Researcher: The binder covers a patch of ribosomal silencing factor RsfS where strands rich in hydrophobic side chains meet the surrounding loops and helices.

The target sequence is: MSNQAKEMAQKIAEWIDEKKGKDIDVLNIENLSTIADYFVLASGTSTTQVQAIADHIEEKAEKFEEFSLLRKEGYREGRWILLDFNEVIVHVFHEEERDFYKLERLWQDAKNINLKRD

The starting design, a 77-residue minibinder, is: MAEITQEDLQELANKLIAKLEEAKAQGKELSMSDMREAASEVVAEILDRIDGPSEEEELKAGLYAEAVIVDWKRSQQ

Predicted structure:
């Protein structure tokens, strides 16, 4: 069985990497909450880069039918942008905001799928 | 008690939703930063009752709080 949400999360992670997003984490949250299957986390070094990352994700996602953007929040401030694709939730943070919740360290609980660079 | 229980997570969700609903009822426009601050406060309250929570349990609580925010946002028209 293919895991569509997993494939969606992996594509999003690749698109974030194309815009030089940092600290990219793909987290399987099925065991923690029923609201979604995956969180994808990333950071930018400026509000402009955070917005650019979000824009890129949205543009690339438009080319695929399985990506339906239900909600976009926080874009104007560019400090925490949430993109809700239903089974996959994307969080793009300004790097100064990322450590506030320590979300980047939850990979062991969420069974994440890291995009590792060799 | 070193682990977050399901009762702890339910209390986290209830408290966070109550904070968001109270702000909404007062006519406040909640930014993402406002919602994160509310989540941080509730997470801190829950974690203070756990004797020596691991870094893993701290991050689990935070991630769960984010899921609660997403769910709440979905419930708003």
């Amino acid at each position: 069985m293919s895991n569509q949400a997993k494939e969606m999360a992996q594509k999003i992670a690749e698109w974030i990497d194309e815009k030089k997003g940092k600290d990219i984490d793909v987290l399987n949250i099925e065991n923690l909450s029923t609201i979604a299957d995956y969180f994808v986390l990333a950071s930018g070094t400026s509000t402009t880069q955070v917005q650019a990352i979000a824009d890129h994700i949205e543009e690339k996602a438009e080319k695929f039918e399985e990506f339906s953007l239900l909600r976009k929040e926080g874009y104007r401030e560019g400090r925490w942008i949430l993109l809700d694709f239903n089974e996959v939730i994307v969080h793009v943070f300004h790097e100064e905001e990322r450590d506030f919740y320590k979300l980047e360290r939850l990979w062991q609980d969420a069974k994440n799928i890291n995009l590792k660079r060799d | 008690m070193a682990e977050i229980t399901q009762e702890d997570l339910q209390e986290l969700a209830n408290k966070l939703i109550a904070k968001l609903e109270e702000a909404k009822a007062q006519g406040k426009e909640l930014s993402m930063s406002d919602m994160r601050e509310a989540a941080s406060e509730v997470v801190a309250e829950i974690l203070d009752r756990i004797d020596g929570p691991s870094e893993e349990e701290e991050l689990k609580a935070g991630l769960y709080a984010e899921a609660v925010i997403v769910d709440w946002k979905r419930s708003q028209q």

How do they fit together?

Modeller: The structures and the effects on binding are all computed, and none has been checked by experiment. The binder's second helix lays M32 and R36 against target W80 and its neighbours. Along the third helix, binder K60, L63 and Y64 meet target L32, while binder A67, V70 and D71 gather around target I35. Binder K73 and R74 form salt bridges with target E73 and D84, respectively.

Researcher: Let's call the best design so far the parent sequence and compare each mutant with it. What happens with A to Y at position 39 together with A to D at position 67?

Modeller: The pair is predicted to be very harmful. Binder A39, in the second helix, has no consistent partner, while A67 rests against target I35. The mutant has no reliable bound arrangement. A charge beside that hydrophobic residue could be costly, but the tyrosine may also contribute.

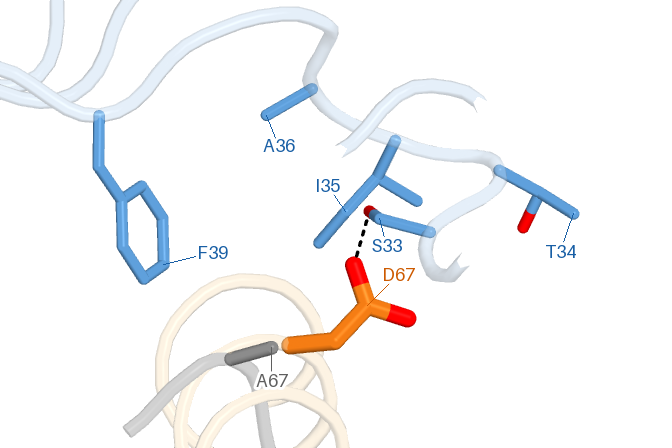
A to D at binder position 67, with the old side chain gray, the new one orange and target residues, including S33, I35 and F39, blue. Only one of the repeated predictions is pictured each time, with dashes for its possible hydrogen bonds; the description keeps to bonds found in a majority of the models.

Researcher: What about R to L at position 36 with D to A at position 48?

Modeller: This is predicted to be helpful, and both changes enter the parent sequence. Binder R36 lies against target W80, F100 and Y101 and forms a salt bridge with E97. Leucine gives up that bridge and meets target W80, F93 and Y101, while binder V70 gains contact with target L82. A nonpolar side chain plausibly suits this aromatic patch. Position 48, also in the second helix, has no lasting contact either way, though its contribution cannot be separated out.

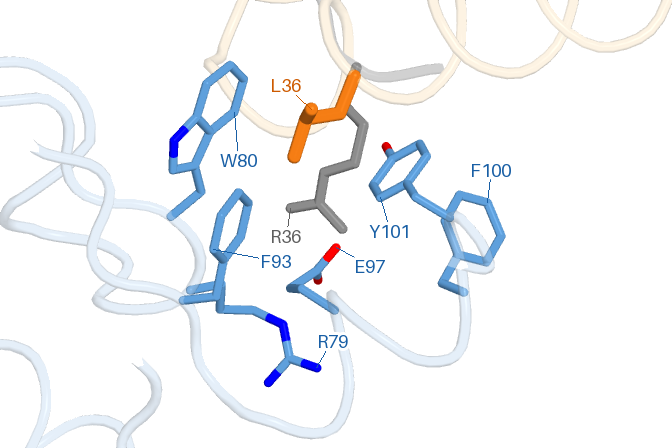
R to L at binder position 36, with target W80, F93, E97, F100 and Y101.

Researcher: And E to M at position 55, in the third helix?

Modeller: That is predicted to be harmful. In the current parent sequence, the glutamate only grazes target L106. Methionine settles against it, but binder L59 loses its contact with target I113. The new contact may not repay the disturbance nearby.

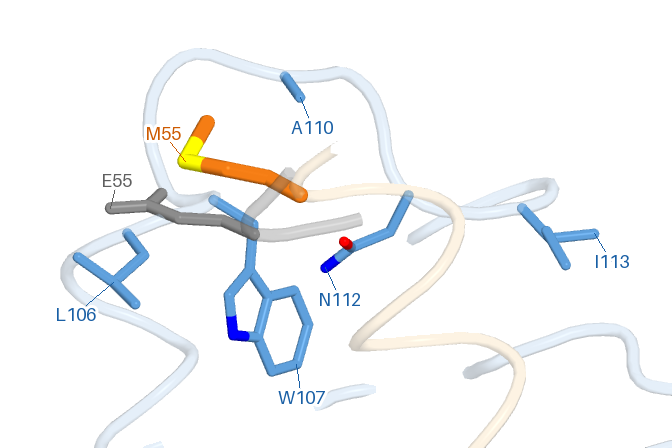
E to M at binder position 55, with target L106, W107 and I113.

Researcher: How does E to D at position 37 fare alongside A to L at position 67?

Modeller: Together they are predicted to be severely harmful. Binder E37, in the second helix, touches target F100, and binder A67 touches target I35, but the mutant cannot be placed with confidence. Leucine may be too bulky beside I35 despite being hydrophobic, or the shorter aspartate may fall short of F100.

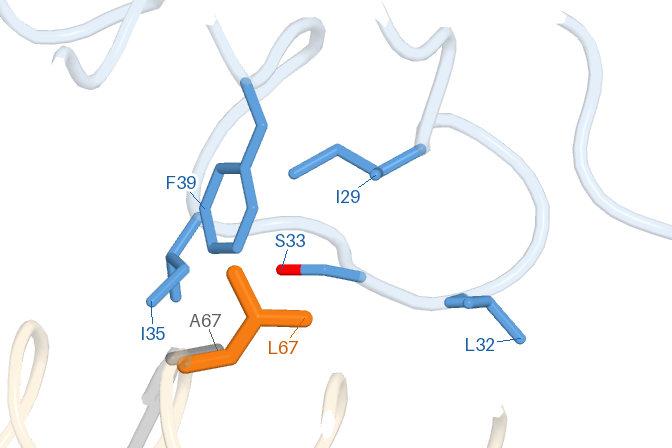
A to L at binder position 67, with target L32, I35 and F39.

Researcher: Suppose the changes are S to T at position 33 and V to A at position 70.

Modeller: That mutant is predicted to be very harmful. In the parent sequence, the backbone of S33 in the second helix hydrogen-bonds to target Y101, and binder V70 nestles among target I35, L82 and I89. No convincing complex emerges afterward. Alanine probably underfills that hydrophobic site, although threonine, whose branched side chain is less comfortable in a helix, could share the blame.

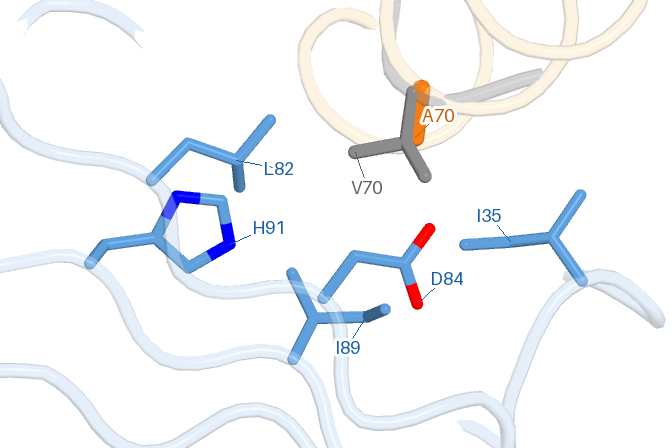
V to A at binder position 70, laid onto the parent sequence's pose, with target I35, L82 and I89.

Researcher: What does L to T at position 36 do alone?

Modeller: It is predicted to be strongly harmful. Leucine contacts target W80, F93 and Y101, whereas with threonine the binder's placement becomes uncertain. My inference is that a short, polar side chain cannot cover those rings as leucine or the long stem of arginine can.

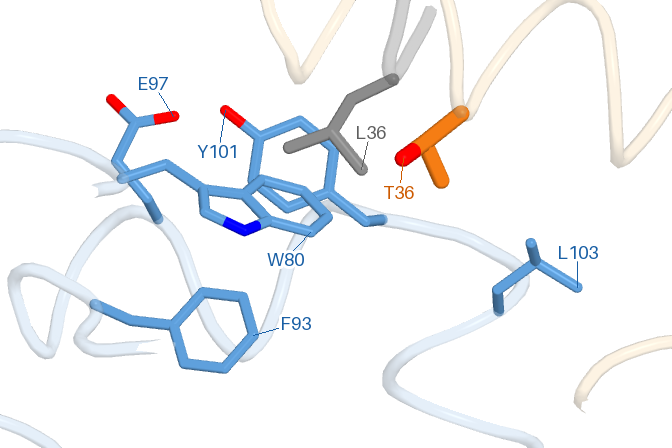
L to T at binder position 36, with target W80, F93 and Y101.

Researcher: Take A to Q at position 67 with R to D at position 74.

Modeller: The combination is predicted to be very harmful. Binder A67 sits against target I35. Binder R74, further along the third helix, hydrogen-bonds to the backbone of target I35 and N86 and pairs with target D84. The mutant yields no dependable pose. Aspartate cannot donate those hydrogen bonds and would face a like charge, which is a plausible cause, though neither change is isolated here.

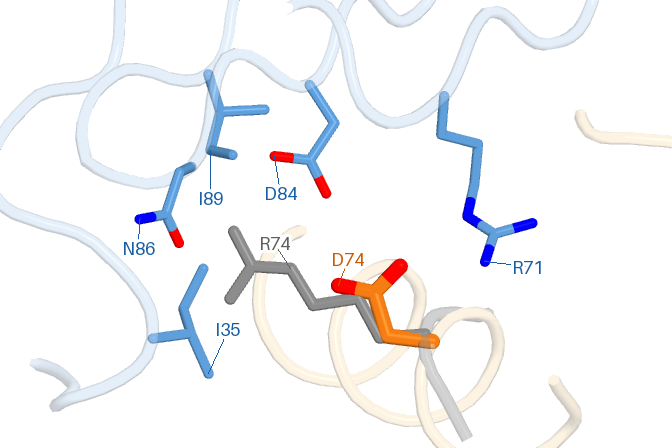
R to D at binder position 74, laid onto the parent sequence's pose, with target I35, D84 and N86.

Researcher: And R to N at position 74 by itself?

Modeller: This too is predicted to be very harmful, leaving no well-defined complex. Asparagine is neutral and can donate hydrogen bonds, so avoiding repulsion is apparently insufficient. The site seems to need arginine's reach and positive charge to engage both target D84 and the loop backbones.

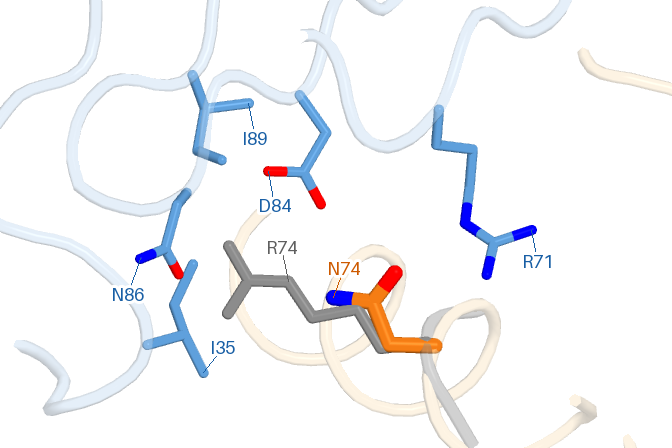
R to N at binder position 74, laid onto the parent sequence's pose, with target I35, D84 and N86.

Researcher: What comes of Y to W at position 64?

Modeller: The change is predicted to be harmful. Tyrosine, on the third helix, leans on target L32. Tryptophan keeps that contact and adds target S33, but binder L59 parts from target I113. The larger ring may shift how the helix sits, so touching more locally need not improve the whole interface.

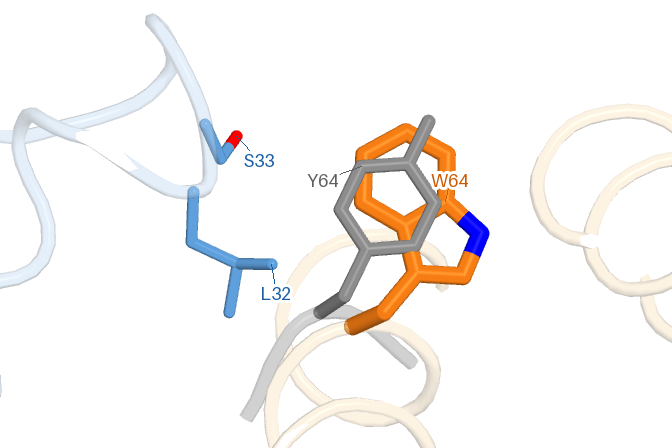
Y to W at binder position 64, with target L32 and S33.

Researcher: How about A to D at position 67, this time alone?

Modeller: Alone it is predicted to be severely harmful. Alanine's contact with target I35 gives way to a complex too uncertain to interpret. So aspartate does this damage without any tyrosine at binder position 39, probably by putting a larger, charged group where a methyl fits against a hydrophobic neighbour.

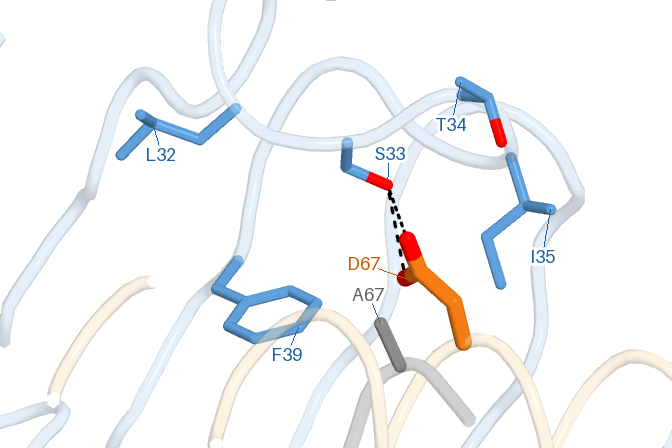
A to D at binder position 67, with target L32, S33, I35 and F39.

Researcher: What about V to I at position 70?

Modeller: It is predicted to be very harmful. Valine fits among target I35, L82 and I89, and with just one more carbon the binder has no trustworthy placement. Both side chains are hydrophobic and branched, so crowding is the likely problem. The earlier alanine mutant is consistent with a narrow size preference, although it carries a second change.

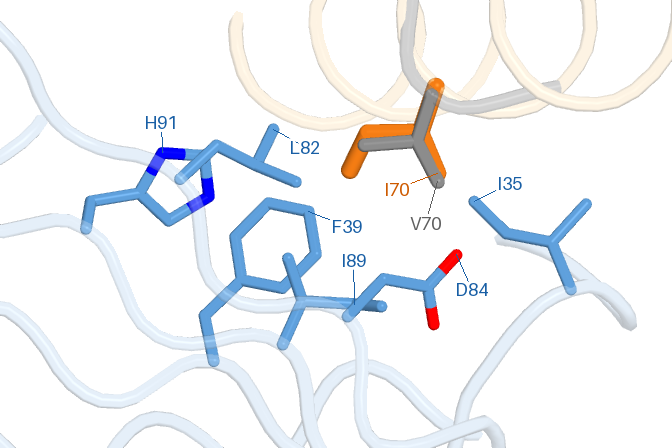
V to I at binder position 70, with target I35, L82, I89 and H91.

Researcher: Consider A to L at position 39 with L to E at position 59.

Modeller: This pair is predicted to be helpful, and the mutant becomes the parent sequence. Binder position 39 goes from no regular contact to brushing target W80. On the third helix, binder L59 touches target L106, W107 and I113, while glutamate keeps only L106. Binder Y64 also loses target L32. These contacts do not explain the improvement, and neither change can take the credit alone.

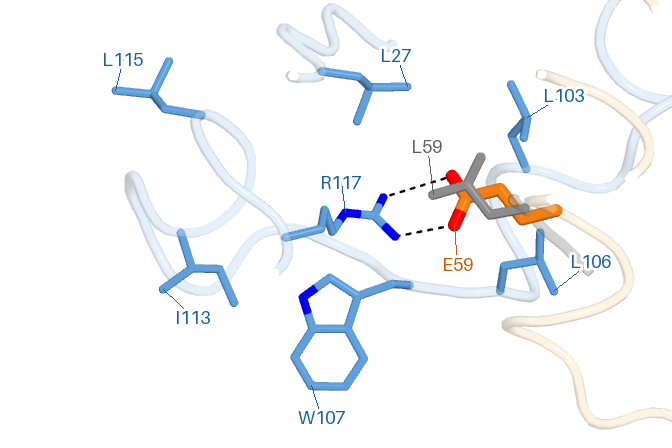
L to E at binder position 59, with target L106, W107 and I113.

Researcher: What is the effect of K to L at position 73?

Modeller: It is predicted to be helpful and is carried forward. Near the end of the third helix, lysine lies against target E73 and forms a salt bridge with it. Leucine loses the bridge but keeps the packing, along with the hydrogen bond from its own backbone to target R71. The charge pair therefore looks dispensable. Leucine's liking for helices may help, but no new contact accounts for the gain.

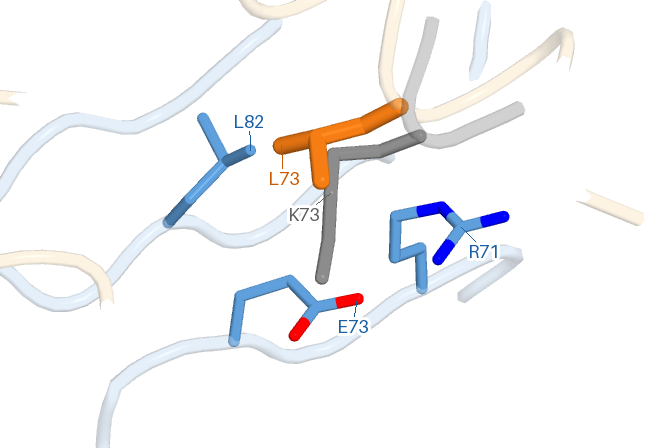
K to L at binder position 73, with target R71, E73 and L82.

Researcher: And L to Y at position 39?

Modeller: Tyrosine there is predicted to be harmful. In the current parent sequence the leucine rests on target Y101, and tyrosine does the same. With the partner unchanged, the contacts offer no clear reason.

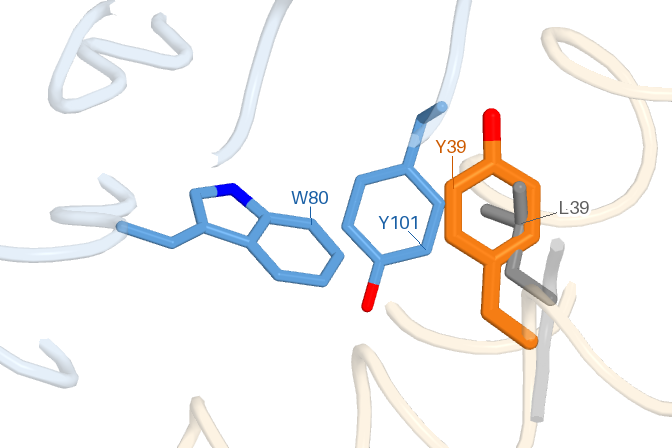
L to Y at binder position 39, with target W80 and Y101.

Researcher: How does A to Q at position 67 do without a second change?

Modeller: It is predicted to be harmful, though less so than aspartate is in an earlier parent sequence. Alanine's contact with target I35 disappears, and glutamine instead lies against target S33 and hydrogen-bonds to it. Its flexible chain may find a way out of a tight spot, but the new bond apparently does not make up for alanine's close fit.

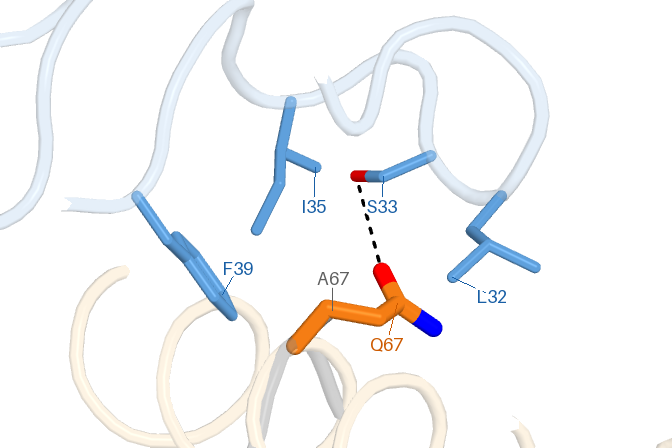
A to Q at binder position 67, with target L32, S33, I35 and F39.

Researcher: What follows from L to Q at both positions 63 and 73?

Modeller: The double change is predicted to be very harmful. Binder L63, in the middle of the third helix, contacts target L27 and L32, while binder L73 meets target E73 and R71. The mutant has no credible bound pose. Position 73 accommodates polar lysine in earlier designs, so I suspect the loss of hydrophobic packing at 63, but the pair cannot establish that.

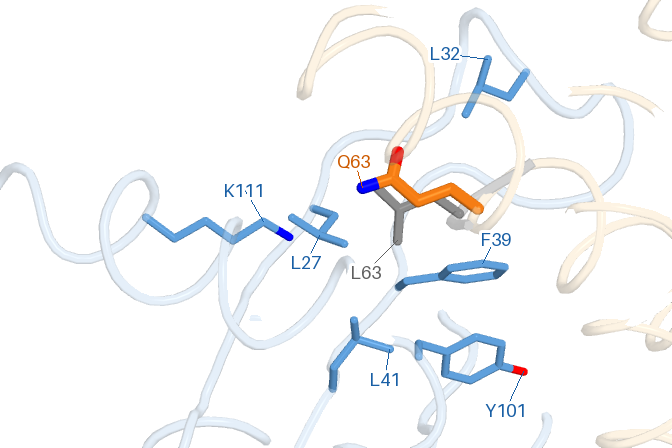
L to Q at binder position 63, with target L27, L32, F39 and L41.

Researcher: And L to I at position 36 combined with R to H at position 74?

Modeller: These are predicted to be strongly harmful together. Binder L36 now touches target W80 and E97, and binder R74 retains its bonds to target D84 and the backbone of I35 and N86. Where the mutant would sit is unclear. Histidine is shorter than arginine and mostly uncharged, which echoes the asparagine result, though isoleucine's different branching might matter too.

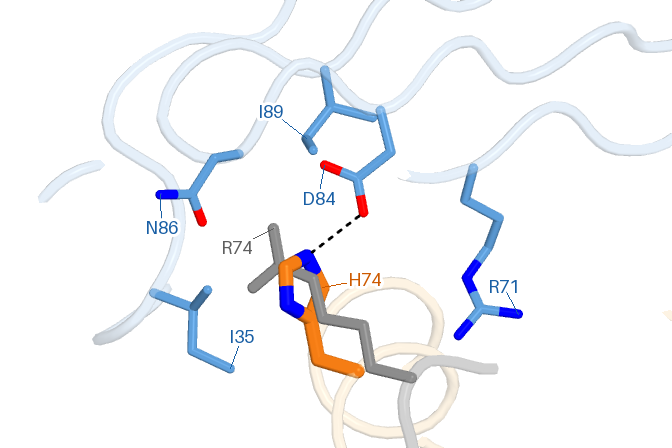
R to H at binder position 74, with target I35, D84 and N86.

Researcher: What about E to M at position 66?

Modeller: Methionine is predicted to be helpful and joins the parent sequence. From the third helix, glutamate contacts target F39 and Y101 and hydrogen-bonds to the latter. Methionine gives up that bond and lies among target F39, W80, H91, F93 and F100. Binder L36 and L39 also gain target F100, and binder E59 gains target Y101. A flexible, nonpolar chain probably suits this cluster of rings better than a carboxylate, which is costly to remove from water.

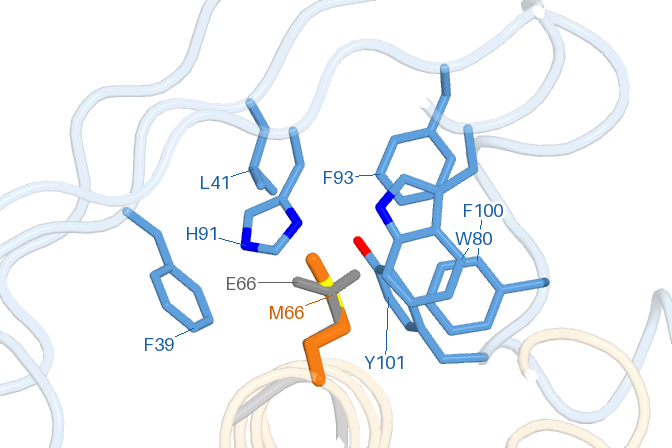
E to M at binder position 66, with target F39, W80, H91, F93, F100 and Y101.

Researcher: And D to S at position 71?

Modeller: That is predicted to be harmless, with essentially no difference, so the parent sequence keeps aspartate. This third-helix residue rests against target I35, which serine only skims. The contact seems to contribute little.

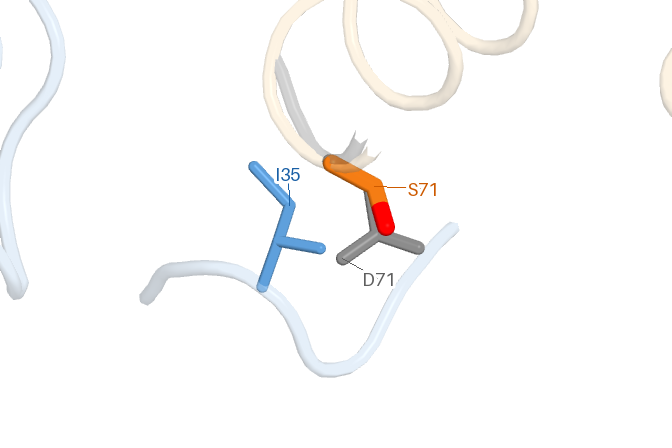
D to S at binder position 71, with target I35.

Researcher: Which design comes out best overall?

Modeller: It combines R to L at position 36, A to L at 39, D to A at 48, L to E at 59, E to M at 66 and K to L at 73. It is predicted to be far better than the start, with a confidently modelled interface.

Its sequence is: MAEITQEDLQELANKLIAKLEEAKAQGKELSMSDMLEALSEVVAEILARIDGPSEEEEEKAGLYAMAVIVDWLRSQQ

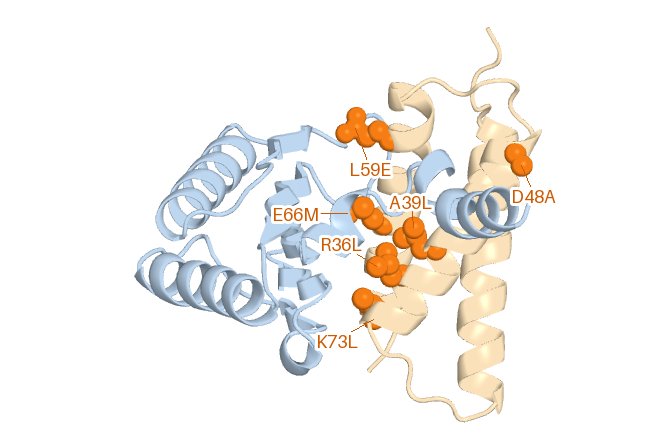
The whole final complex, with the target pale blue, the binder pale orange and the side chains that differ from the start as orange spheres.

Researcher: So what does this target want from a binder?

Modeller: The predictions favor nonpolar side chains over the aromatic patch around target W80, especially methionine at binder position 66 and leucine at 36. Beside target I35 they favor an exact fit, with alanine at binder position 67 and valine at 70. Arginine at 74 appears to anchor the third helix to target D84 and the neighbouring loop backbones. Leucine is preferred to lysine at binder position 73 and to tyrosine at 39. Leucine at 63 looks worth keeping, though that evidence comes from a paired change, while position 71 tolerates serine.

They argue against extra bulk at binder positions 64, 67 and 70, charge at 67, a short polar residue at 36, methionine at 55 and shorter replacements for R74. Salt bridges need judging individually: the designs improve while giving up those to target E97 and E73, whereas every mutant lacking the arginine that pairs with target D84 is predicted to be much worse.